Designing a nanobody against a Labrys DUF982 protein

This site on the DUF982 domain-containing protein from Labrys poses a mixed chemical problem: a binder must cover leucines and methionines on a largely helical surface while accommodating the acidic and polar groups beside them. All structures and binding effects here are computed predictions, not measurements.

Target: MSTIPFHHPVSFRLGKGRVVVVRSVQEALDFLDNRWPEVGDDLYIAARSACLEALMDPGKAKAARYAFIDALGEAGLEPAFEFGFMAAMANSSRHRMSS

Starting nanobody: QVQLVESGGGLVQAGGSLRLSCAASGSISSFNAMGWYRQAPGKERELVAAIFNTGLAFYADSVKGRFTISRDNAKNTVYLQMNSLKPEDTAVYYCNFLNIIKRPGSIILTGYWGKGTPVTVSS

Numbering runs sequentially along each chain, not by an antibody scheme. Initially, binder Ala33, Leu47, Ala50, Phe52 and Leu98 surround target Met56, while CDR3 also reaches target Leu29, Asp30 and Asp33. Each variant is made from and compared with the parent, the best design so far.

1. Would A50Q+L109I be an affinity-maturing change? No, it erodes predicted affinity. In the parent, Ala50 rests against target Met56, and Leu109 against target Met1 and Leu55. The variant has no reliable pose. Glutamine may crowd Met56, but this pair cannot separate the two effects.

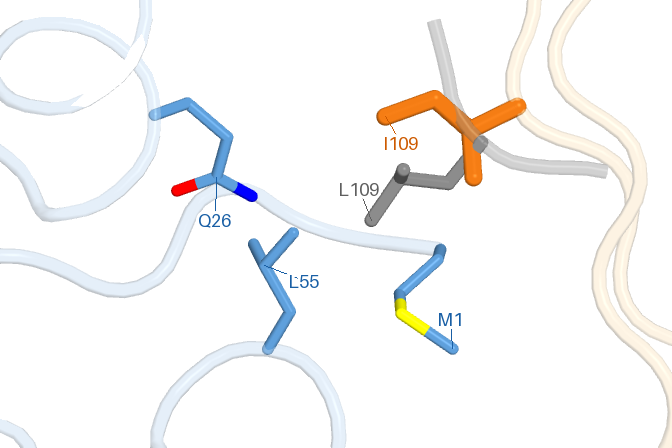
L109I on the parent's pose, with the old side chain gray, the new one orange, and target Met1, Gln26 and Leu55 blue. Dashes in these pictures mark polar contacts in a single prediction; only those that persist from model to model count as bonds in the text.

2. Is F52W favourable for binding the target? No, it is predicted to be unfavourable in this parent. Phe52 in CDR2 lies against target Leu52 and Met56, and the variant cannot be placed with confidence. The larger ring may fit poorly in these particular surroundings.

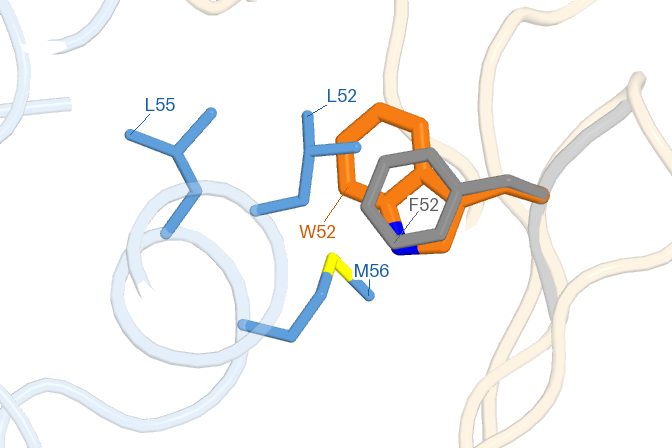
F52W on the parent's pose, beside target Leu52, Leu55 and Met56.

3. Would ordering L109I alone give a better binder? No, a worse one is expected. Leu109's packing against target Met1 and Leu55 gives way to an uncertain pose. Isoleucine is equally large but branches nearer the backbone, suggesting that shape matters here.

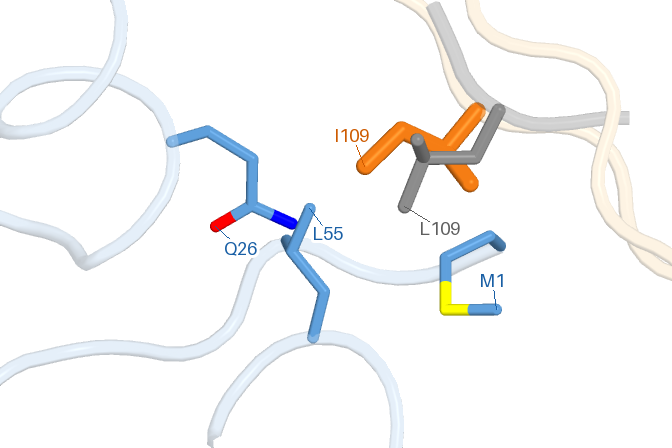
L109I beside target Met1, Gln26 and Leu55.

4. Does L56V+F58I raise binding? It doesn't; it lowers predicted binding. Binder Leu56 only grazes target Ser49 and Leu52, whereas Phe58 covers both and target Glu53. No dependable pose emerges. Losing the broad ring is a plausible cause, though neither mutation is isolated.

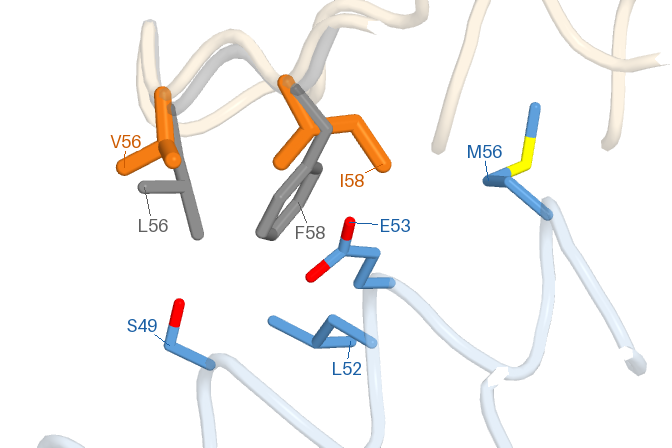
L56V+F58I on the parent's pose, beside target Ser49, Leu52, Glu53 and Met56.

5. Suppose G111Q is introduced: what happens to binding? It is predicted to improve. Gly111 in CDR3 makes no steady target contact, but glutamine reaches target Met1, and binder Leu109 gains contact with target Gln26. The added side chain probably extends the packed surface. G111Q is carried forward.

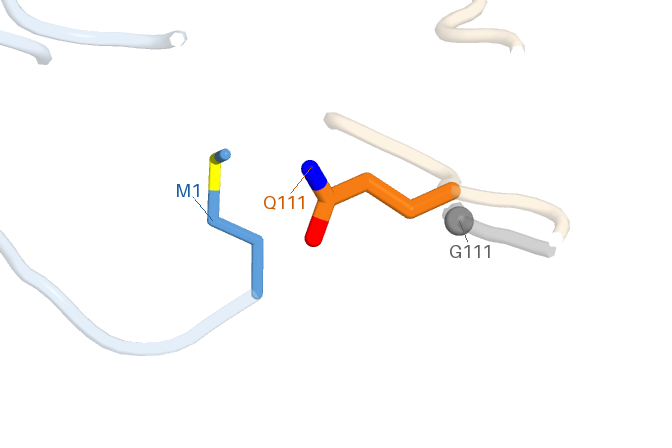
G111Q beside target Met1.

6. Does I107Y affect binding? It seems to: modelled binding improves. Like isoleucine, Tyr107 lies against target Gln26, Leu29 and Asp30, but it adds hydrogen bonds to target Asp33 and Asn34. Binder Ile100 picks up target Leu55, while binder Lys102 loses its packing against Asp33. A ring with a polar tip appears to suit this partly acidic patch. This variant becomes the parent.

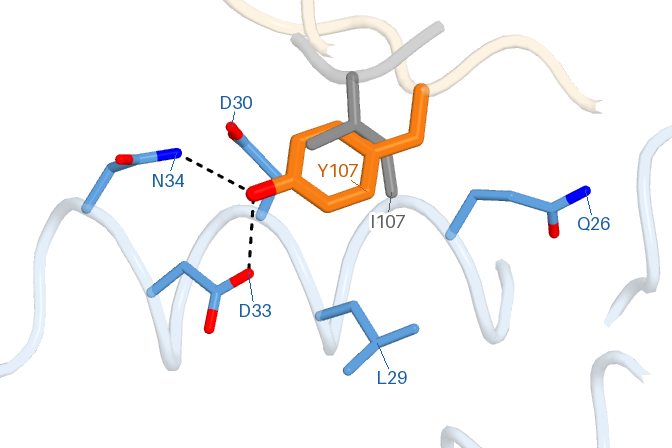
I107Y beside target Gln26, Leu29, Asp30, Asp33 and Asn34.

7. Would F52Q+F58L mature affinity? No, computed affinity falls sharply. The parent's two rings cover target Ser49, Leu52, Glu53 and Met56 between them, and the variant finds no convincing pose. Removing both probably strips away nonpolar packing, although each mutation's share is unknown.

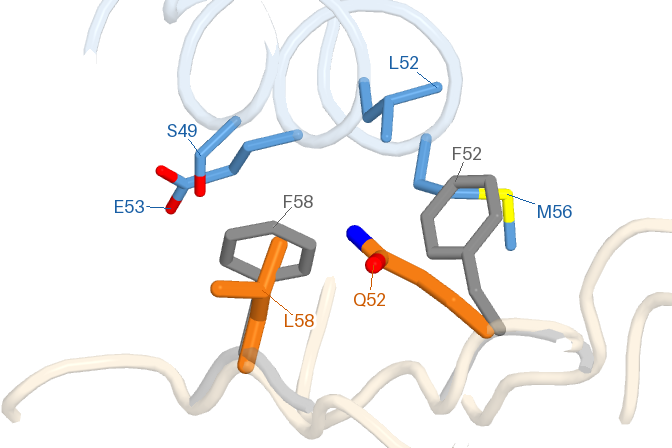
F52Q+F58L on the parent's pose, beside target Ser49, Leu52, Glu53 and Met56.

8. Is Y107P a favourable change? No, the prediction is strongly unfavourable, and the pose is uncertain. Proline cannot reproduce tyrosine's hydrogen bonds to target Asp33 and Asn34, and its constrained backbone may also distort CDR3.

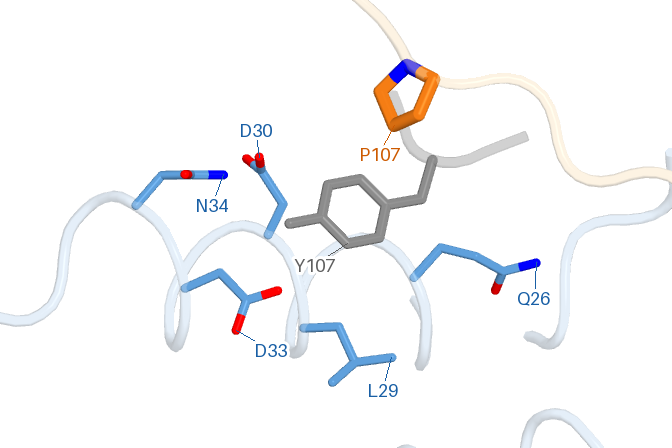
Y107P on the parent's pose, beside target Leu29, Asp30, Asp33 and Asn34.

9. Would F52I give a better binder? No, a far worse one is predicted. Phe52's contacts with target Leu52 and Met56 are replaced by no trustworthy arrangement. A shorter, branched side chain probably cannot span these residues as a ring does.

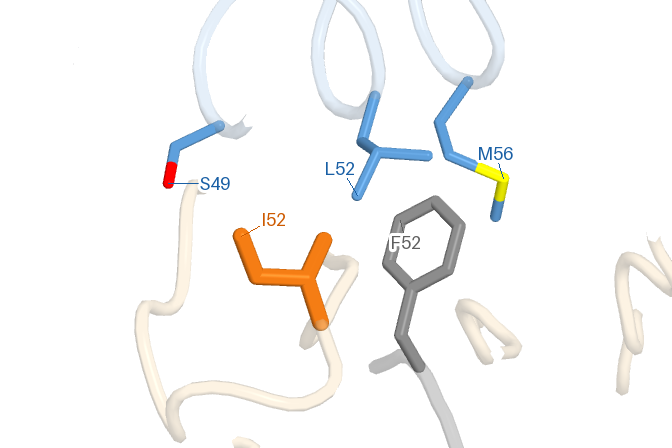
F52I beside target Ser49, Leu52 and Met56.

10. Does Y107V raise binding? It doesn't; computed binding drops steeply, with no settled pose. Valine lacks the hydroxyl and probably the reach to cover target Gln26, Leu29 and Asp30 as tyrosine does.

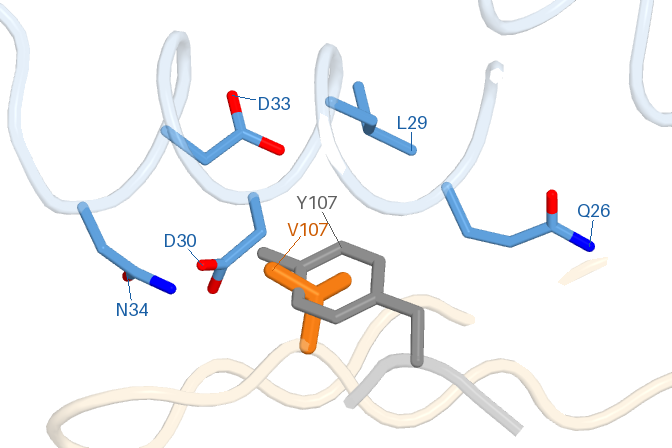
Y107V beside target Gln26, Leu29, Asp30, Asp33 and Asn34.

11. Suppose Y107W is introduced: what happens to binding? Little change is predicted. Tryptophan loses the hydrogen bonds to target Asp33 and Asn34, but keeps tyrosine's packing and extends it to target Asp33 and Leu55. Binder Ile100 loses contact with that leucine. Broader packing may offset the lost bonds, and the parent keeps Tyr107.

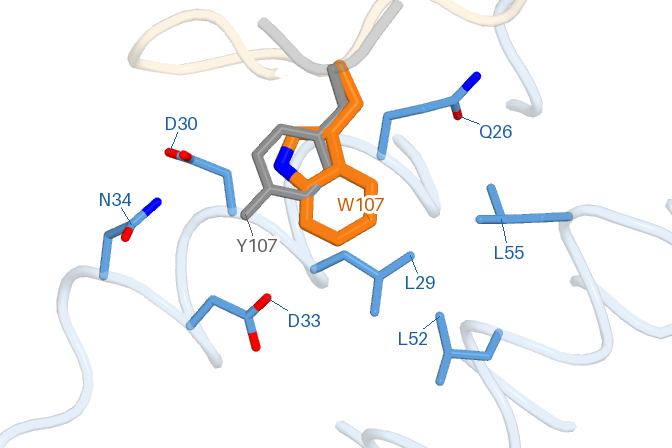
Y107W beside target Gln26, Leu29, Asp30, Asp33, Asn34 and Leu55.

12. Does Y107F affect binding? It seems to: predicted binding weakens greatly, and the pose becomes unreliable. Only the hydroxyl is removed, which points to tyrosine's hydrogen bonds with target Asp33 and Asn34. Phenylalanine presumably lacks the extra surface with which tryptophan compensates.

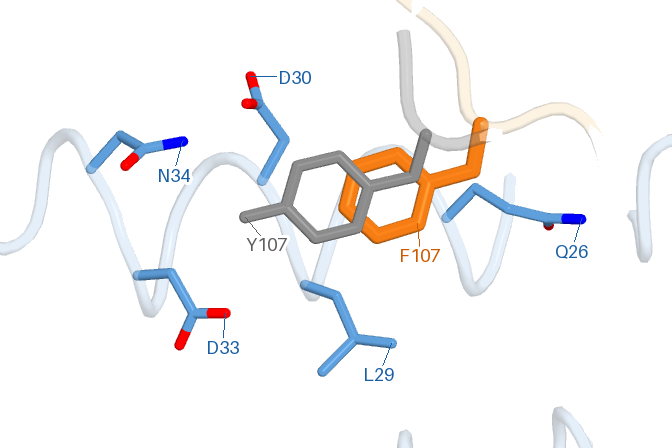
Y107F beside target Leu29, Asp30, Asp33 and Asn34.

13. Would K102Y count as affinity maturation? No, it severely erodes predicted affinity and leaves no credible pose. Binder Lys102 sits near the like charge of target Arg48, so replacing it might seem helpful. That contact does not explain the loss.

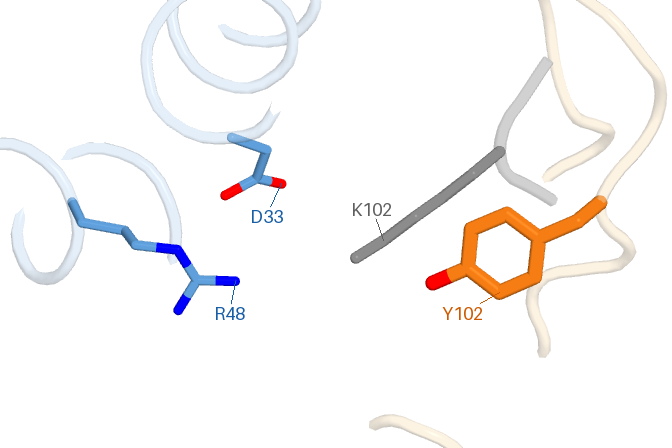
K102Y on the parent's pose, beside target Asp33 and Arg48.

14. Is I100V favourable for binding? No, it is modelled as highly unfavourable. Ile100 in CDR3 rests against target Leu55, and the variant's placement is uncertain. Valine, one carbon smaller, may fall short, though that hardly explains so large an effect.

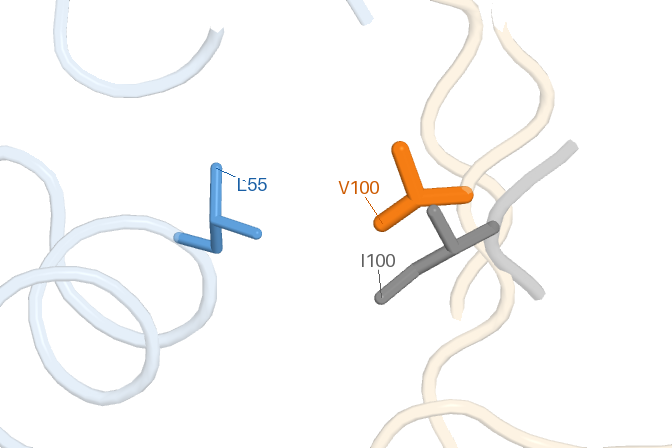
I100V beside target Leu55.

15. Would ordering A33S+Y107F give a better binder? No, a much worse one is expected, without a dependable pose. Serine adds polarity where binder Ala33 meets target Met56, and phenylalanine removes the hydroxyl near target Asp33 and Asn34. Y107F alone is already very damaging, so serine's effect cannot be judged.

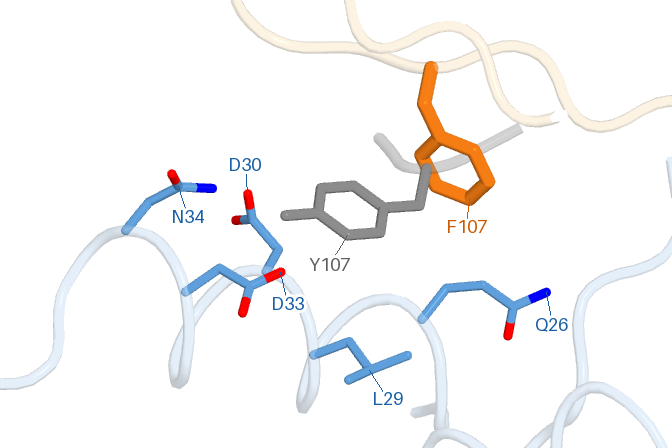
Y107F on the parent's pose, beside target Leu29, Asp30, Asp33 and Asn34.

16. Does L56W raise binding? It doesn't; it greatly lowers modelled binding. Binder Leu56 only brushes target Ser49 and Leu52, and the variant has no clear placement. Tryptophan may be too bulky, since light contact need not mean spare room.

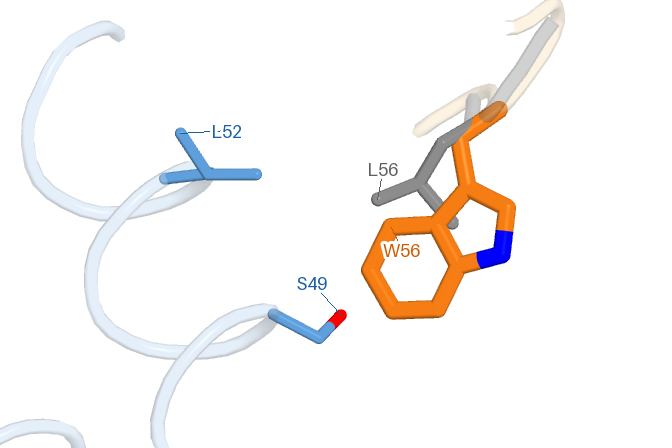
L56W on the parent's pose, beside target Ser49 and Leu52.

17. Suppose M34F+F52W is introduced: what happens to binding? It is predicted to improve greatly, and both mutations are kept. Trp52 retains contact with target Leu52 and Met56, adds target Leu55 and hydrogen-bonds to Leu52's backbone. Binder residue 34 merely grazes Met56 before and after. Elsewhere, binder Phe31 gains target Leu29 and Leu52, and binder Leu98 regains target Met1. Binder Ile100 loses target Leu55, and Tyr107 loses target Gln26 and its bond to target Asn34. Since F52W alone fares worse in variant 2, Phe34 may reshape CDR1 to accommodate the larger ring. However, this parent also carries I107Y and G111Q, so the cause is not isolated.

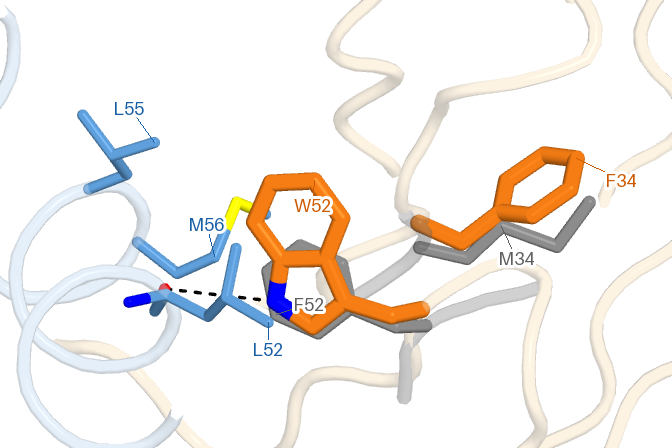
M34F+F52W beside target Leu52, Leu55 and Met56.

The best design overall carries M34F+F52W+I107Y+G111Q. It has a confidently modelled interface and is predicted to bind far better than the starting nanobody.

Final sequence: QVQLVESGGGLVQAGGSLRLSCAASGSISSFNAFGWYRQAPGKERELVAAIWNTGLAFYADSVKGRFTISRDNAKNTVYLQMNSLKPEDTAVYYCNFLNIIKRPGSYILTQYWGKGTPVTVSS

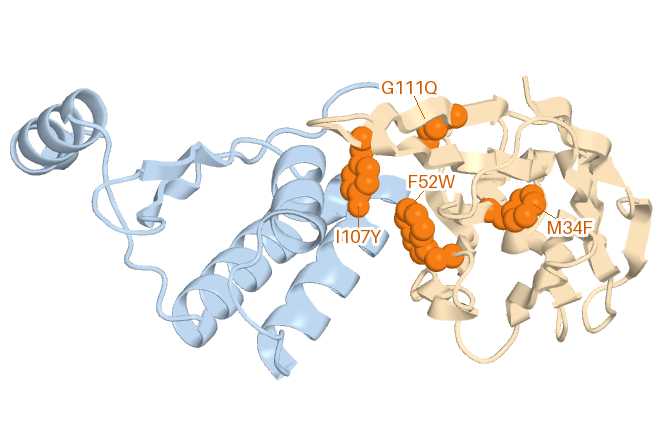
The final complex, with the target pale blue, the binder pale orange and the side chains of M34F+F52W+I107Y+G111Q as orange spheres.

The predictions favour a nonpolar enclosure for target Met56, built from binder Ala33, Leu47, Ala50, Trp52 and Leu98, with binder Tyr37 hydrogen-bonding to its backbone. They favour aromatic rings at binder positions 31, 52 and 58 around target Leu52, with Trp52 supported only alongside Phe34 and the two CDR3 mutations. Near target Asp33, position 107 does best with tyrosine's hydrogen-bonding ring or tryptophan's broad one. Binder Leu109 and Gln111 cover target Met1.

The predictions disfavour phenylalanine, valine or proline at binder position 107, isoleucine at 52 or 109, tryptophan at 56, valine at 100 and tyrosine at 102. Even conservative mutations can be costly here, and a mutation's predicted effect can reverse when other residues change.